Binder design against the DUF4390 domain-containing protein of Methylogaea oryzae

Target sequence: MAKGLLALALLFNTALGWAASAEFTVLDARLQLQKDGYSLSADIDYRLPPAVREALGNSVPITLVVQLKVKRERRLLWEETVLNEYVRYRLRYHALSKLYQIQQEGIGGSRNFATLDAAVQALGSIRQLSIASADRFMLGITYKAGVRAYLDFEALPLPLRSVAYLNPQWHLDSPWYRWNFAE

Starting minibinder sequence: HEPTKEEYQEMIDATLREMDKIRREIEQLKREGKPGNFNLILKKILALFFYGDIVEKLEIKKAEVQ

All structures and binding effects here are computed estimates, and only experiments could confirm them.

The first candidate, F49V in the binder's second helix, is predicted to disfavor binding. In the starting design, Phe49 rests against the target's Val60 and Pro157, whereas with valine no reliable bound arrangement emerges. Valine is also hydrophobic, but is probably too short to cover this nonpolar patch. The starting design remains the baseline.

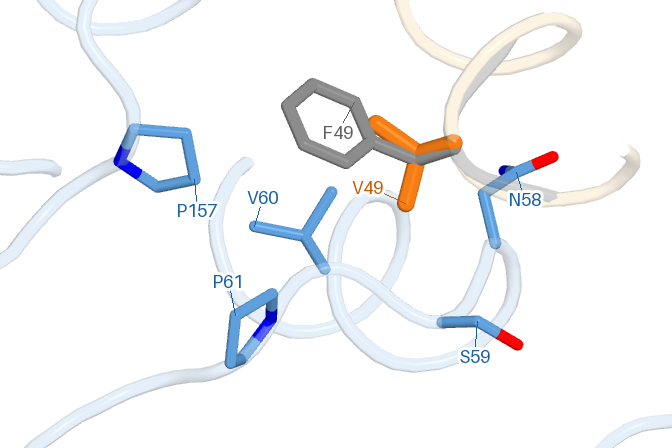
F49V, overlaid on the earlier pose near the target's Val60 and Pro157, with the old side chain gray, the new one orange and target residues blue. These views use one predicted model apiece and draw its polar contacts as dashes; the text follows the consensus of the predictions, so the two can differ.

The binder bearing F50Y and K57E is predicted to hold the target far better than the baseline. Tyr50 does what phenylalanine did, lying against the target's Asn58 and Ala95 and forming a backbone-to-backbone hydrogen bond with Asn58. Glu57 keeps lysine's contacts with the target's His94 and Leu96, and adds hydrogen bonds to the backbone of Ala95, Leu96 and Ser97 and to the Ser97 side chain. A carboxylate can accept bonds from a loop's backbone NH groups, which lysine cannot. The binder's Ile54 and Lys61 also gain contact with this loop. Both replacements enter the baseline.

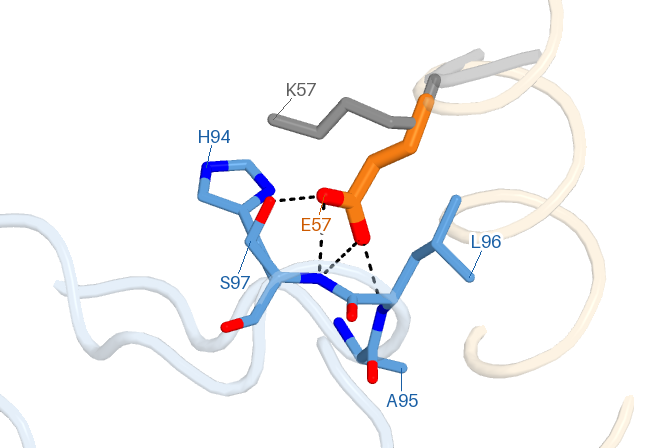
K57E beside the target's His94, Ala95, Leu96 and Ser97.

For Y50N, I54V and K61M together, the prediction is essentially no change in affinity. Asn50 retains the backbone bond and contact with the target's Asn58 but loses Ala95. Val54 touches the target's Leu96 instead of Ala95, and Met61 meets Leu96 as lysine did. A backbone bond needs no particular side chain, which may explain why the ring at position 50 is dispensable here. The baseline stands.

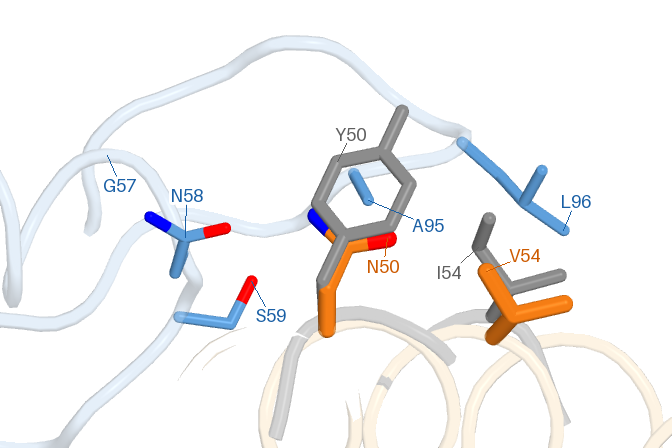
Y50N and I54V near the target's Asn58, Ala95 and Leu96.

E57K is likely to be highly detrimental to binding. The restored lysine touches only the target's Leu96, and glutamate's hydrogen bonds to the loop vanish. The binder's Asp53 also loses its packing against the target's His94, and the binder's Lys61 leaves Leu96. Since Tyr50 is still present, this reversal points to Glu57 as the main source of the earlier gain, and glutamate stays.

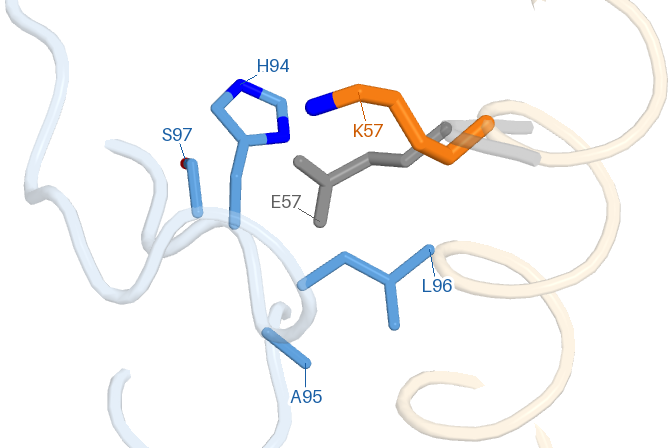
E57K beside the target loop from His94 to Ser97.

Introduced together, F49S, Y50Q and E57A are a major predicted setback. The candidate yields no dependable complex and is dropped. Serine lacks the nonpolar bulk that Phe49 presents to the target's Val60 and Pro157, and alanine cannot make Glu57's side-chain hydrogen bonds. Either loss could matter, and neither can be separated from that of the Tyr50 ring.

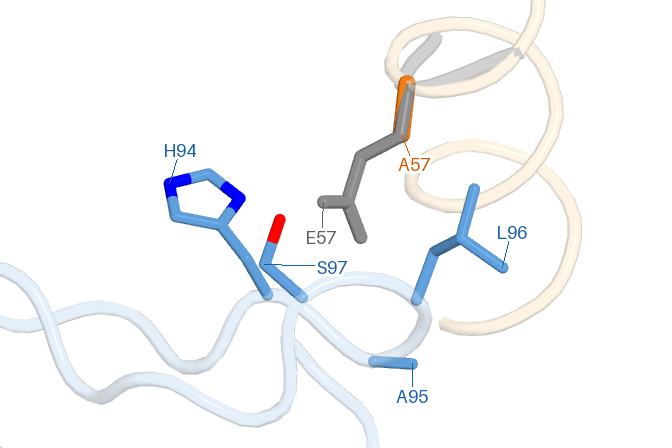
E57A, overlaid on the earlier pose beside the target's His94 to Ser97.

Under L46Q, F49H and D53E, the interface is expected to become much weaker, and its geometry is uncertain. In the baseline, Leu46 lies against the target's Glu54, Ala55 and Asn58, while Asp53 forms a salt bridge with the target's Arg92 and hydrogen bonds with His94 and the Ala95 backbone. Making positions 46 and 49 more polar while lengthening the acid at 53 plausibly disturbs both packing and bonding. None is kept.

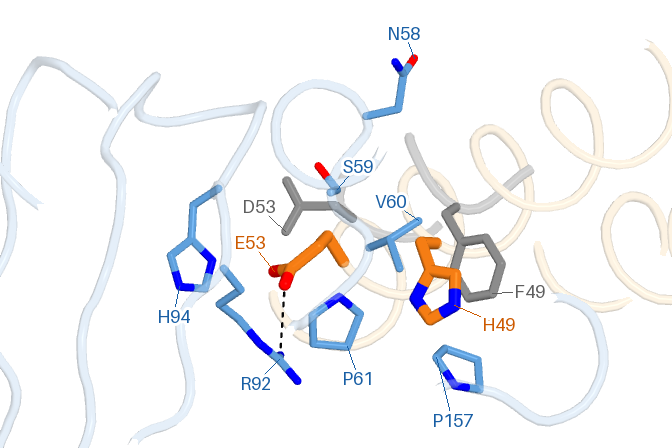
D53E and F49H near the target's Val60, Arg92, His94 and Pro157.

The combination of K43Y, F49V and E57T strongly disfavors binding in the predictions, again leaving no trustworthy pose. Tyrosine cannot reproduce Lys43's salt bridge with the target's Glu54, and threonine lacks Glu57's reach and charge. Because F49V is already unfavorable alone, this rejected candidate says little about position 43 itself.

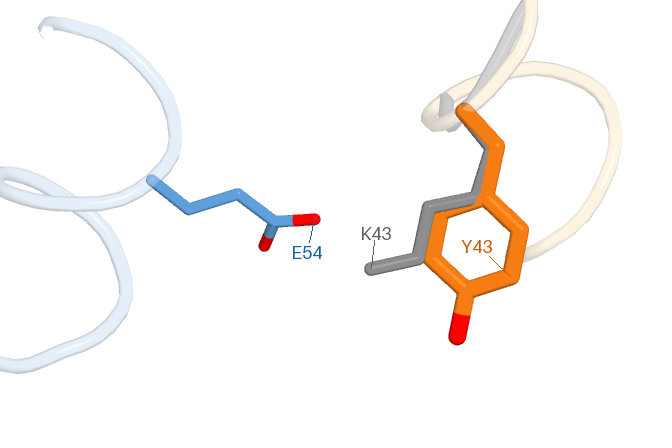
K43Y, overlaid on the earlier pose next to the target's Glu54.

With L40K, the binder is predicted to stick about as well as the baseline. Position 40 is on the second helix, but neither leucine nor lysine makes lasting contact with the target, which probably explains why a new charge is tolerated. Leucine is retained.

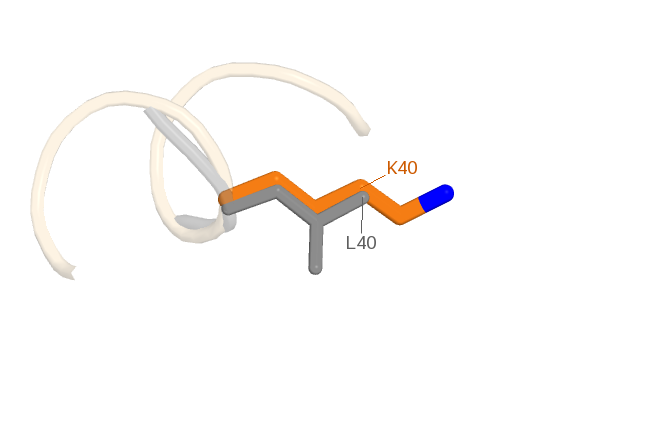
L40K, with no target residue close enough to be drawn.

For A14S, the computed outcome is a gain of affinity. This position lies in the binder's first helix, and neither alanine nor serine steadily touches the target, so the contacts do not explain the result. Ser14 joins the baseline.

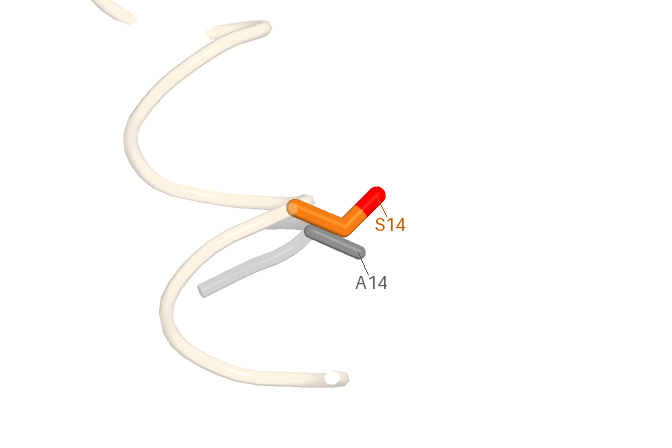
A14S, with no target residue near enough to appear.

D53S with E64Q is likely to be neutral for binding. Ser53 gives up aspartate's salt bridge with the target's Arg92 and its interactions with His94, but keeps the hydrogen bond to the Ala95 backbone and makes one to Ser59. The binder's Glu57 gains packing against the target's Ser97, while the binder's Ile54 loses Leu96. Position 64 has no steady target contact either way. A small hydroxyl side chain seems able to stand in for the acid, but the baseline is unchanged.

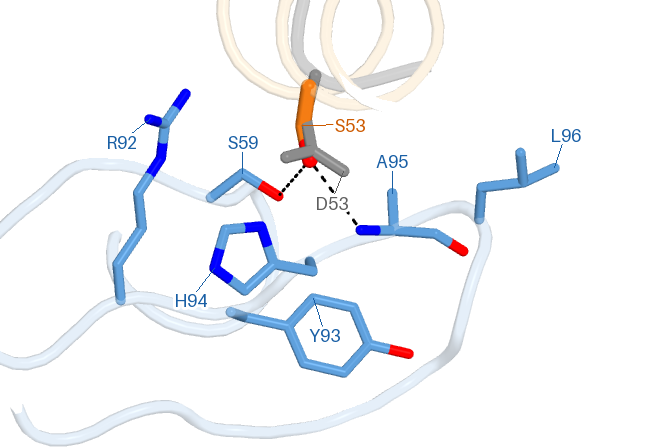
D53S among the target's Ser59, Arg92, His94 and Ala95.

Taken together, F49L, D53Q and E56W are a large predicted setback, with no convincing placement on the target. The candidate removes the Phe49 ring and both binder acids that pair with the target's Arg92, Asp53 and Glu56. Lost packing, lost charge pairing and crowding by larger side chains are all possible causes. It is set aside.

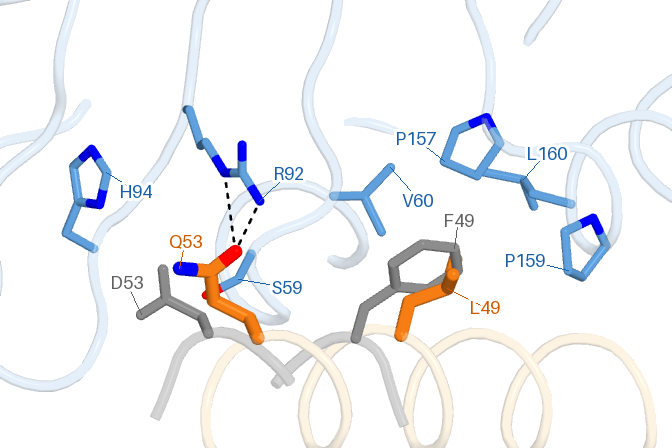
D53Q and F49L near the target's Ser59, Val60, Arg92, His94 and Pro157.

Under D53H, the modelled interface becomes much weaker. Histidine touches the target's Ser59, Arg92 and His94 and hydrogen-bonds to the latter two, but loses aspartate's salt bridge and its bond to the Ala95 backbone. Despite some new contacts elsewhere, the binder's Glu56 loses its own bridge to Arg92, and Glu57 its bond to the target's Ser97 backbone. Since serine is tolerated, lost charge alone is an unlikely explanation; the bulky ring more probably unsettles its neighbors. Histidine is not adopted.

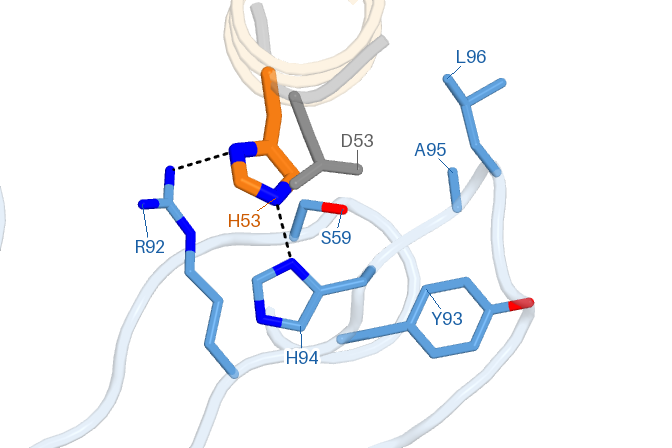
D53H among the target's Ser59, Arg92, His94 and Ala95.

D53T, I54L and E57D jointly disfavor predicted binding by a wide margin. Thr53 touches the target's Ser59 and hydrogen-bonds to Arg92, but no longer to the Ala95 backbone. Leu54 keeps the target's Leu96 and loses Ala95. Asp57 bonds to the target's His94 in place of the stretch from Ala95 to Ser97, suggesting that the shorter acid cannot reach that backbone. The individual costs are unresolved, and the baseline holds.

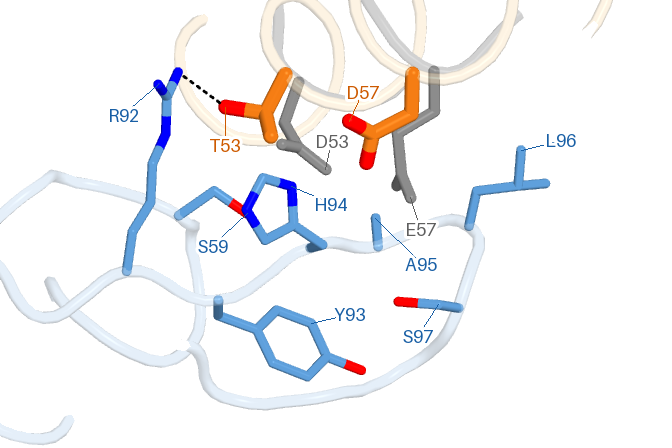
D53T and E57D beside the target's Ser59 and Arg92 through Ser97.

The binder bearing L42I is expected to bind much as the baseline does. Isoleucine sits against the target's helical Val163 just as leucine did, and the binder's Lys43 adds packing against the target's Glu54. Either branched hydrophobic side chain appears adequate here, and Leu42 stays.

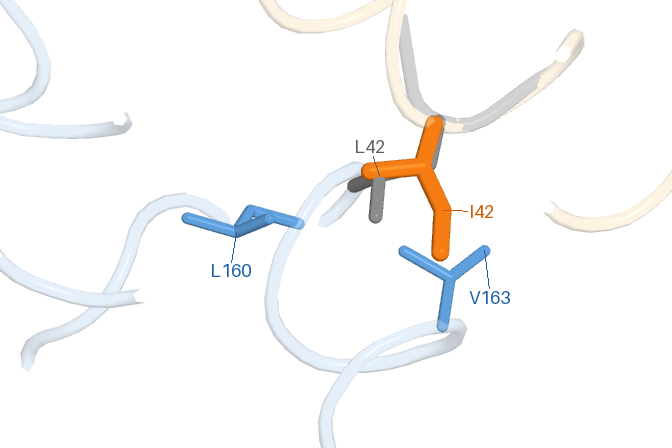
L42I near the target's Leu160 and Val163.

For L42I paired with E57F, the prediction is a loss of affinity. Ile42 again meets the target's Val163, while Phe57 touches only Leu96 and makes none of glutamate's hydrogen bonds. As L42I is neutral alone, the loss most likely belongs to E57F: nonpolar contact seems a poor substitute for bonding to the loop. The pair is discarded.

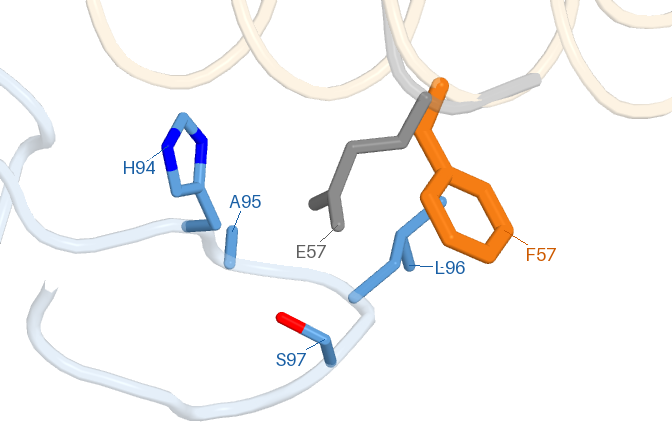
E57F beside the target's His94, Ala95, Leu96 and Ser97.

D53S, K61L and E64Q together are likely to benefit binding. Ser53 again trades the salt bridge for hydrogen bonding with the target's Ser59 while keeping the Ala95 backbone bond, and Gln64 makes no steady contact. The neutral D53S and E64Q candidate differs only by K61L, so leucine appears to supply the gain in this setting. The contacts do not show why, since Leu61 only grazes the target's Leu96, which lysine lay against, and the binder's Ile54 loses that contact. All three replacements are carried forward.

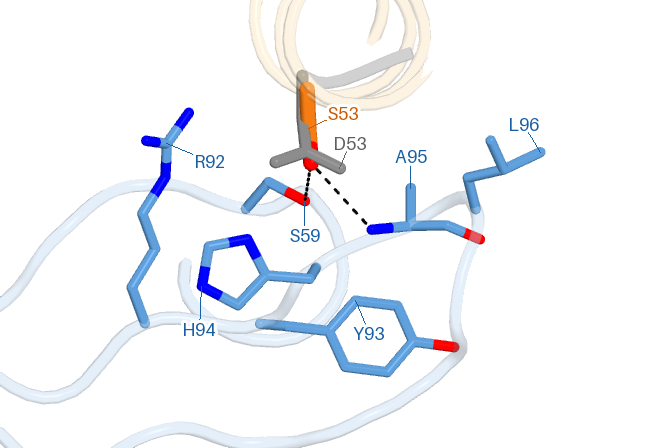
D53S with the target's Ser59 and Arg92 through Leu96.

This candidate is the best overall, carrying A14S, F50Y, D53S, K57E, K61L and E64Q. It has a confidently modelled interface and is predicted to bind far better than the starting design.

Final sequence: HEPTKEEYQEMIDSTLREMDKIRREIEQLKREGKPGNFNLILKKILALFYYGSIVEELEILKAQVQ

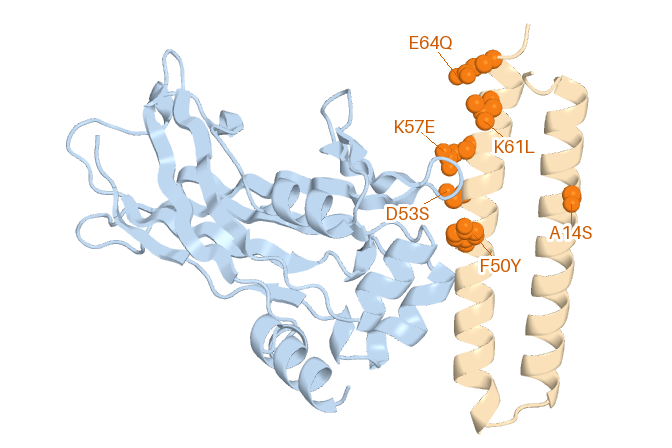
The final complex, with the target pale blue, the binder pale orange and side chains that differ from the start as orange spheres.

For this target, the predictions favor a helix that combines hydrogen bonding to the Ala95 to Ser97 loop with nonpolar packing nearby. Glutamate at binder position 57 has the clearest support, apparently offering both the acceptor group and the length to reach the loop backbone. Phenylalanine is favored at binder position 49, against the target's Val60, Pro157 and Leu160, and position 53 suits a small polar residue, aspartate or serine, that bonds to the target's Ala95 backbone.

Around these, the binder's Leu46 covers the target's Glu54, Ala55, Asn58 and Leu160, and Phe38 and leucine or isoleucine at 42 cover Val163. The binder's Lys43 and Glu56 pair with the target's Glu54 and Arg92, respectively, though neither is tested alone. Binder position 50 bonds through its backbone and seems more permissive, while Ser14 and Leu61 are favored for reasons the contacts leave open. The predictions argue against lysine or phenylalanine at 57, valine at 49 and histidine at 53, and every combination that removes Phe49 or Glu57 is also predicted to weaken binding.